The target is the ParE-like toxin domain-containing protein from Nitrospirillum amazonense.

Target sequence: MQSRATKGFWRLYRQLPRNIRKSAKRAYVMWKMDPQYAALHFKRLNTKEPMYSIRVGLHYRALGLFEGDTIYWFWIGTHADYDTLIR

Starting nanobody, numbered sequentially along the chain: QVQLVESGGGLVQAGDSLRLSCAASGRTSSIRAMAWFRQAPGKEREFVAAINLRDGSTYYADSVRGRFTISKDNAKNTVNLRMNSLKSEDTAIYYCAAARFFLRIIATNALFWDYWGQGTQVTVSS

Here is the predicted structure of the unmutated complex.
Amino acid sequence: MQSRATKGFWRLYRQLPRNIRKSAKRAYVMWKMDPQYAALHFKRLNTKEPMYSIRVGLHYRALGLFEGDTIYWFWIGTHADYDTLIR
Amino acid sequence: QVQLVESGGGLVQAGDSLRLSCAASGRTSSIRAMAWFRQAPGKEREFVAAINLRDGSTYYADSVRGRFTISKDNAKNTVNLRMNSLKSEDTAIYYCAAARFFLRIIATNALFWDYWGQGTQVTVSS
């Protein structure tokens, strides 16, 4: 499974606190090594689109869309914002 | 890289109609959605309308639903915004945006959109 991030993702990422940006990098490295690592909570969402979520630290989530053999990370934000988006 | 150029802005009277166009150039095969946002003086940029370039499905902000129509030109990566029954609160700089994906749940968030035009001014006098 390949991984890319959209320009929109990077704009959101750059607005994150420094410690959360570090957590996002760690989550990405761990995801590349083992997407099934339990602490990542990498899972398919119950949505029409093939959308996946991943945990970034304790209070943040990232969203990706699977297309072809590639996941495209398009959003990152707080767990509260995530709940509002996917409800 | 994708470049977006808006056109069609201007000064109109309340109740008038206006048509904006946005032309995309560059690596346009990588974009699957286009949208219009607007920004009034002293306010945040707000979502107006979006279109999925693959299937033509559309989504509108409540404030413009029924008055504005977003459409695409199938021969080009060009989208139009037809604005009917314009009101003074529609006065803003209108921006075209493009993204790799159309995802309804995040379409209203300006930070989601990958590419942006320079904007075109629409002024509605009462």

All structures and binding effects here are computed predictions, and experiments might show something different.

## Variant 1

Together, the Arg100Glu, Leu103Val and Trp113Tyr changes in the binder's CDR3 loop seem to help predicted binding greatly. Arg100 rests against target Tyr72, whereas Glu100 forms a salt bridge with target Lys7, suggesting that negative charge suits this spot. The smaller Val103 keeps target Phe74 but leaves Glu49, and Tyr113 loses a backbone hydrogen bond to target Arg11. No single change can take the credit, and all three enter the parent sequence.

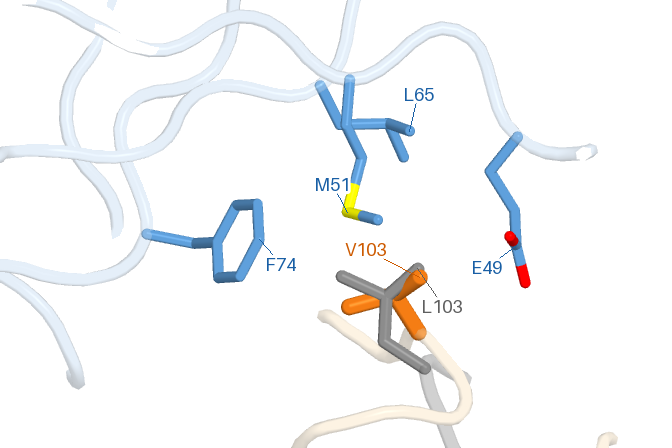
Leu103Val, with the old side chain gray, the new one orange, and target Glu49, Met51, Leu65 and Phe74 blue. Only one of the repeated predictions is pictured each time, with dashes for its possible hydrogen bonds; the text goes by what most predictions agree on, which may be fewer bonds.

## Variant 2

With Ile106Thr, Ala110Pro and Phe112Gln in CDR3, the modelled association seems to improve. Thr106 keeps target Phe74 and adds Trp75 and Leu85. Gln112 trades packing against target Gly8, Leu12 and Trp75 for a hydrogen bond to the Phe74 backbone, which a phenyl ring cannot supply. Position 110 has no steady contact either way, though proline may stiffen the loop. All three are carried forward.

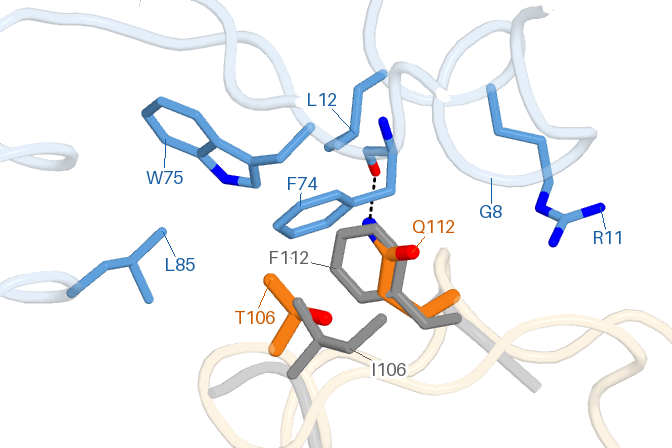
Phe112Gln and Ile106Thr beside target Gly8, Leu12, Phe74, Trp75 and Leu85.

## Variant 3

Let's talk about Arg32Asp, Arg54His and Ile105Met. They hurt predicted binding badly. In the parent sequence, Arg32 in CDR1 and Arg54 in CDR2 both form salt bridges with target Glu67, while Ile105 meets target Met51 and Phe74. The variant cannot be placed reliably, but removing two positive charges and adding a negative one near Glu67 is a plausible cause.

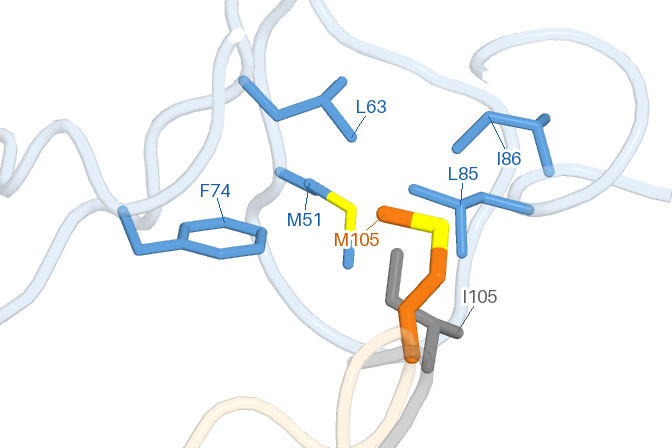
Ile105Met laid onto the parent pose, near target Met51 and Phe74.

## Variant 4

Here's the takeaway for Ile105Leu: predicted binding holds steady. This CDR3 side chain keeps target Met51 and exchanges Phe74 for Leu85, so the hydrophobic patch appears to accept either isomer. The parent sequence retains Ile105.

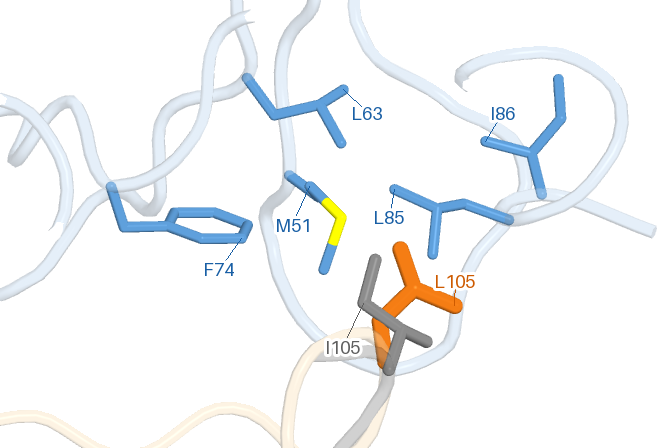
Ile105Leu among target Met51, Phe74 and Leu85.

## Variant 5

For predicted binding, combining Arg32Asn, Phe101Met and Ile105Thr is very harmful. No dependable pose emerges. The variant removes the charge facing target Glu67, the CDR3 ring lying against target Thr6, Leu65, Tyr72 and Phe74, and some hydrophobic surface beside target Met51. Any of these losses could matter.

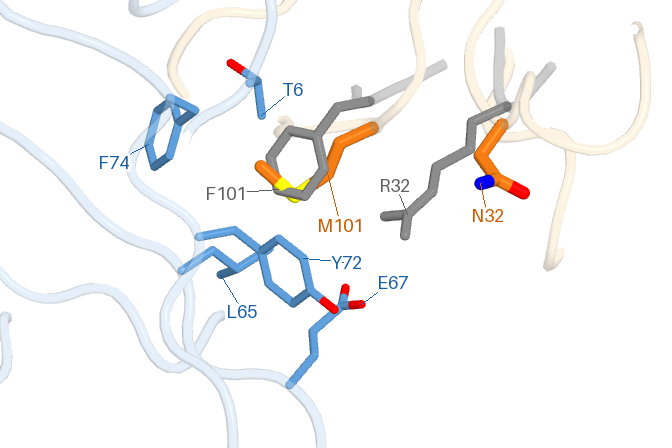
Phe101Met and Arg32Asn with target Thr6, Leu65, Glu67, Tyr72 and Phe74.

## Variant 6

The Asn109Ile change in CDR3 seems to help computed binding. Asn109 only grazes target Leu12, and Ile109 lightly brushes Leu12, Trp75 and Leu85. Binder Leu111 gains target Gln15, while binder Asp114 leaves target Lys7. A nonpolar side chain may suit these hydrophobic neighbours, though such faint contacts explain little. Ile109 joins the parent sequence.

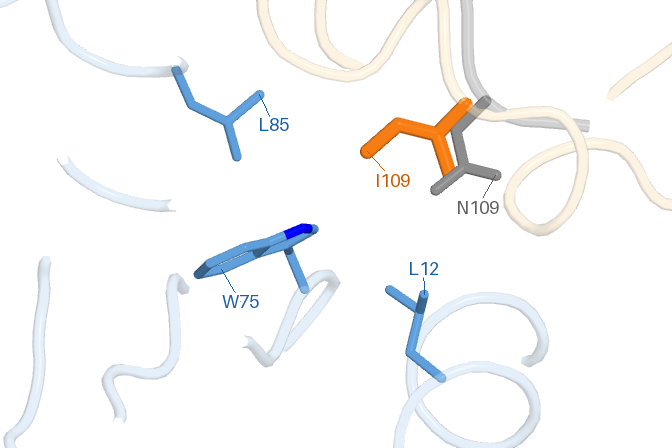
Asn109Ile near target Leu12, Trp75 and Leu85.

## Variant 7

With Arg32His, Phe101Ile and Leu111Val, the predicted association deteriorates sharply. His32 loses the salt bridge to target Glu67, and the shorter Val111 keeps target Arg11 but loses Leu12 and Gln15. Ile101 retains the ring's partners, yet neighbouring Glu100 loses its bridge to target Lys7. The cost may be spread across these sites.

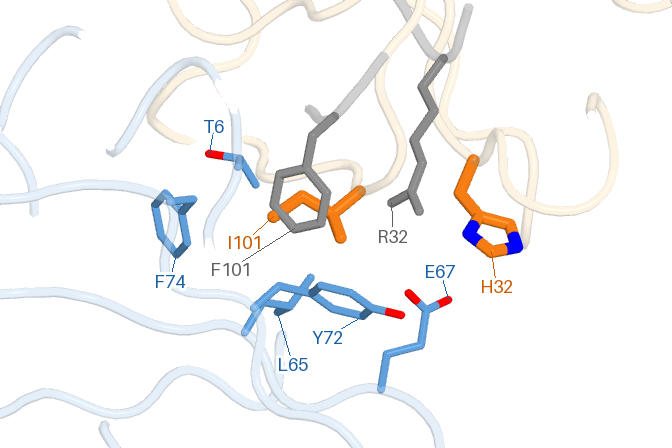
Phe101Ile and Arg32His beside target Leu65, Glu67, Tyr72 and Phe74.

## Variant 8

Consider Arg32Lys, Val103Ser and Ile105Leu. They hurt modelled binding. Ser103 still meets target Phe74, and Leu105 target Met51, but neither Lys32 nor binder Arg54 bridges to target Glu67. Since Ile105Leu alone is neutral in an earlier parent, suspicion falls on the polar serine or on lysine, which lacks arginine's reach and broad charged group.

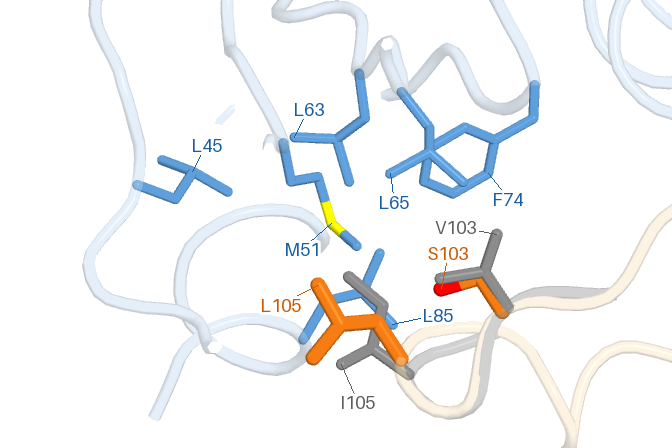
Ile105Leu and Val103Ser with target Met51, Leu65, Phe74 and Leu85.

## Variant 9

The takeaway for Phe101Leu, Val103Gly and Ile105Leu: predicted binding deteriorates greatly. The pose is uncertain. Phe101 and Val103 both cover target Phe74 in the parent sequence, so shrinking them probably strips away hydrophobic packing, and glycine may also loosen the loop.

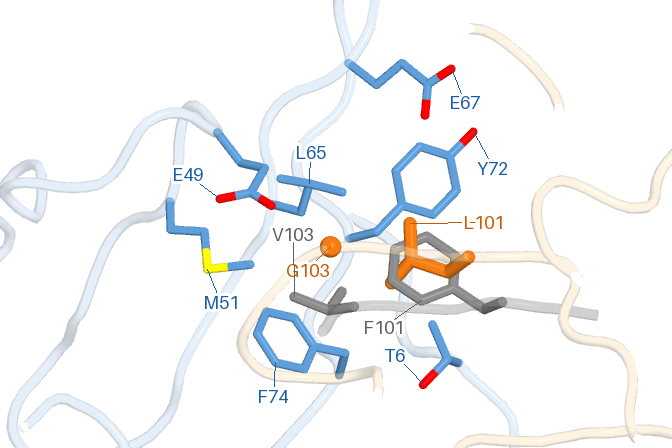
Phe101Leu and Val103Gly near target Leu65, Tyr72 and Phe74.

## Variant 10

For predicted binding, Tyr115Arg is inconsequential. Tyr115, at the end of CDR3, only skims target Lys7, and Arg115 finds no steady partner, which fits a position on the fringe of the interface. Tyr115 stays.

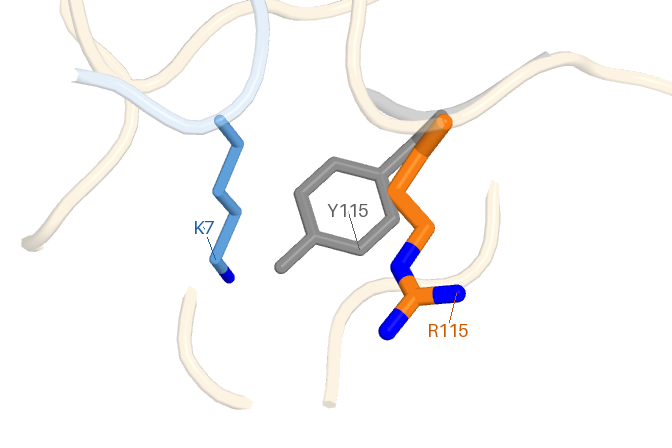
Tyr115Arg beside target Lys7.

## Variant 11

The Thr106Asp change seems to hurt predicted binding severely. Thr106 touches target Phe74, Trp75 and Leu85, while Asp106 keeps only Phe74. The likely problem is the cost of removing water from a carboxylate among nonpolar side chains.

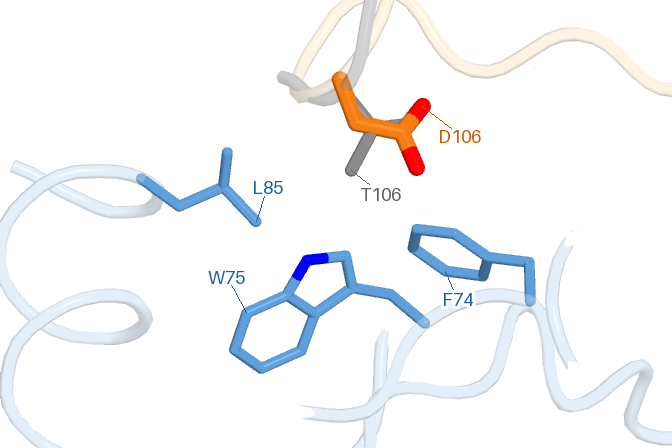
Thr106Asp with target Phe74, Trp75 and Leu85.

## Variant 12

With Gln112Phe, Tyr113Arg and Asp114Ile, the computed association deteriorates greatly, leaving no trustworthy pose. Phe112 cannot supply glutamine's hydrogen bond to the target Phe74 backbone, and Ile114 cannot keep aspartate's salt bridge with target Arg11. Tyr113 bonds to that arginine through its backbone in the parent sequence, so Arg113 may add repulsion.

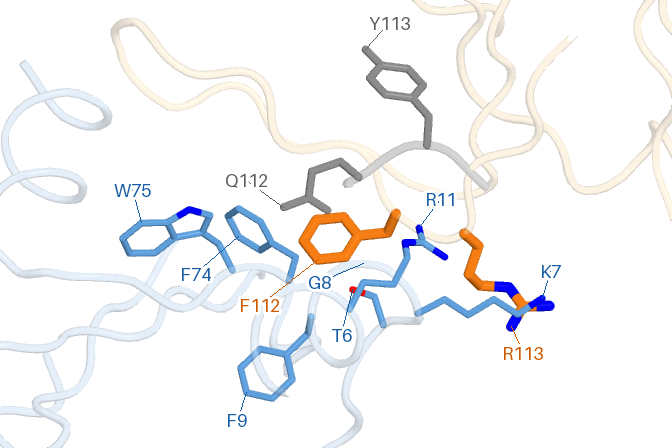
Gln112Phe and Tyr113Arg laid onto the parent pose, near target Lys7, Arg11, Phe74 and Trp75.

## Variant 13

Let's talk about Val103Ala, Thr106Leu and Gln112Tyr. They hurt predicted binding badly. All three parent residues contact target Phe74. Alanine offers less surface, while leucine and tyrosine may crowd the site, but without a reliable pose this remains conjecture.

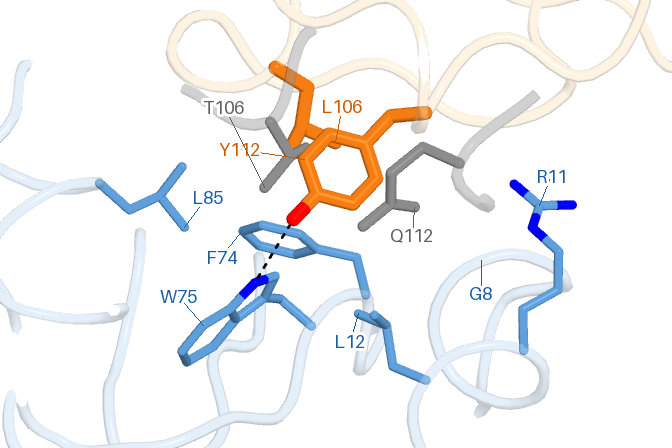
Gln112Tyr and Thr106Leu among target Leu12, Phe74, Trp75 and Leu85.

## Variant 14

Here's the takeaway for Ile105Met, Thr106Pro and Leu111Gly: modelled binding falls steeply. The binder's placement is unresolved. Glycine removes the side chain that lies along target Arg11, Leu12 and Gln15, and proline may distort the loop where Thr106 meets target Phe74, Trp75 and Leu85.

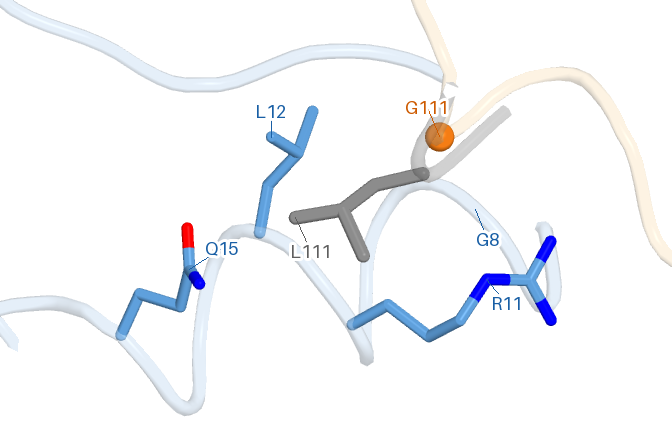
Leu111Gly laid onto the parent pose, beside target Arg11, Leu12 and Gln15.

## Variant 15

For predicted binding, combining Ile105Tyr, Thr106Met and Leu111Pro is very harmful. Tyr105 adds a hydrogen bond to target Glu49 and contacts with Leu85 and Ile86, and binder Arg104 gains a bridge to target Glu49. However, Met106 loses target Leu85, and Pro111 loses packing against target Arg11 and Gln15. The binder's Arg54 salt bridge and Gln112 hydrogen bond also vanish, so the losses apparently outweigh the gains.

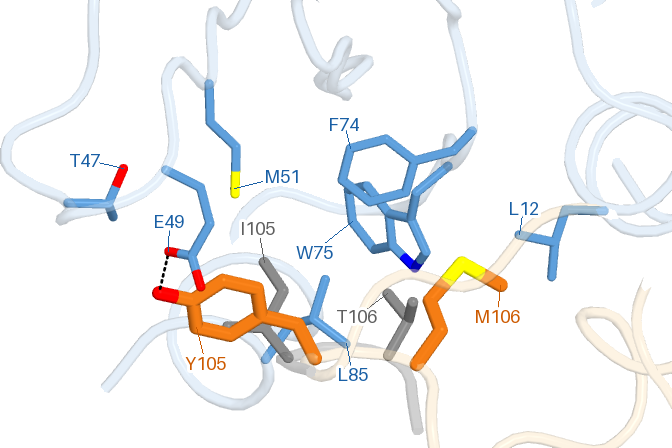
Ile105Tyr and Thr106Met with target Glu49, Met51, Phe74, Trp75 and Leu85.

## Variant 16

The Arg32Thr, Phe101Trp and Asp114Glu changes seem to hurt computed binding greatly. No convincing pose is found. Threonine cannot form a salt bridge with target Glu67, tryptophan may be too large for the Phe101 site, and the longer glutamate may pair less well with target Arg11.

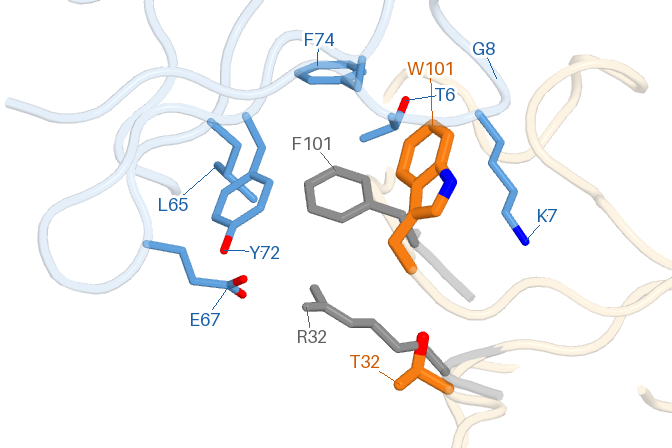
Phe101Trp and Arg32Thr laid onto the parent pose, near target Leu65, Glu67, Tyr72 and Phe74.

## Variant 17

With Arg32Asn, Arg54Pro and Leu111Val, the predicted association seems to deteriorate. Both salt bridges to target Glu67 disappear, and Val111 holds target Arg11 and Leu12 but no longer reaches Gln15. Either loss could contribute, and the parent sequence stands.

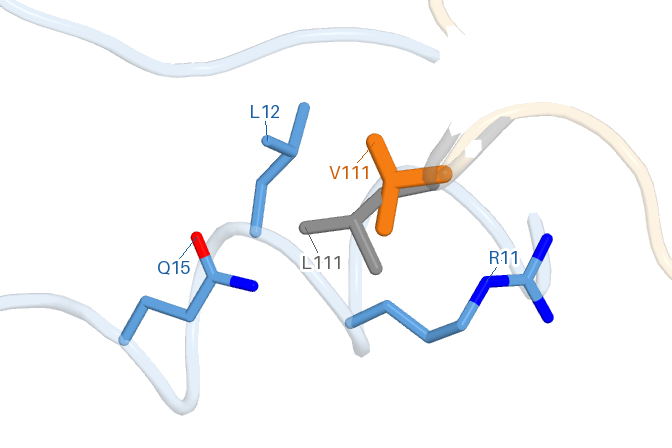
Leu111Val beside target Arg11, Leu12 and Gln15.

## Final design

The best design is variant 6, which carries Arg100Glu, Leu103Val, Ile106Thr, Asn109Ile, Ala110Pro, Phe112Gln and Trp113Tyr. It is predicted to bind far better than the start, with a confidently modelled interface.

Final sequence: QVQLVESGGGLVQAGDSLRLSCAASGRTSSIRAMAWFRQAPGKEREFVAAINLRDGSTYYADSVRGRFTISKDNAKNTVNLRMNSLKSEDTAIYYCAAAEFFVRITATIPLQYDYWGQGTQVTVSS

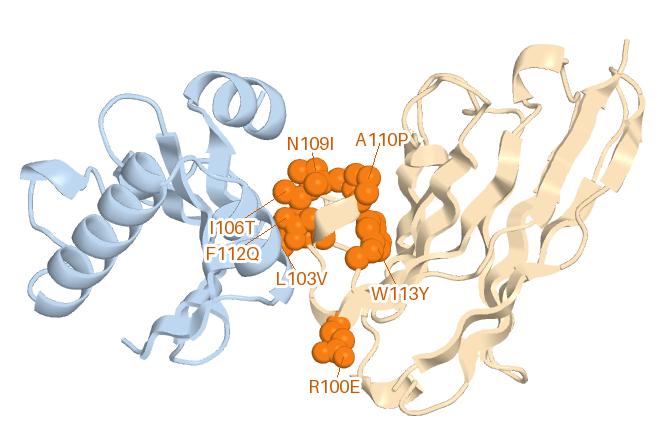
The final complex, with the target pale blue, the binder pale orange and the changed side chains as orange spheres.

## What the target wants

The predictions favor a CDR3 that covers the hydrophobic surface around target Phe74, using an aromatic Phe101, a compact Val103, isoleucine or leucine at 105, and a small, uncharged Thr106. Binder Gln112 adds a hydrogen bond to the target backbone, and Leu111 spans the target helix at Arg11, Leu12 and Gln15. Nonpolar Ile109 is the only improvement demonstrated alone.

Around that core, they favor complementary charges: binder Arg32 and Arg54 for target Glu67, binder Glu100 for target Lys7, and binder Asp114 for target Arg11.

The clearest thing to avoid is aspartate at binder position 106. Replacing Arg32, Arg54, Phe101, Leu111 or Gln112 also consistently accompanies weaker predicted binding, although those changes always come in groups, so their individual costs remain uncertain.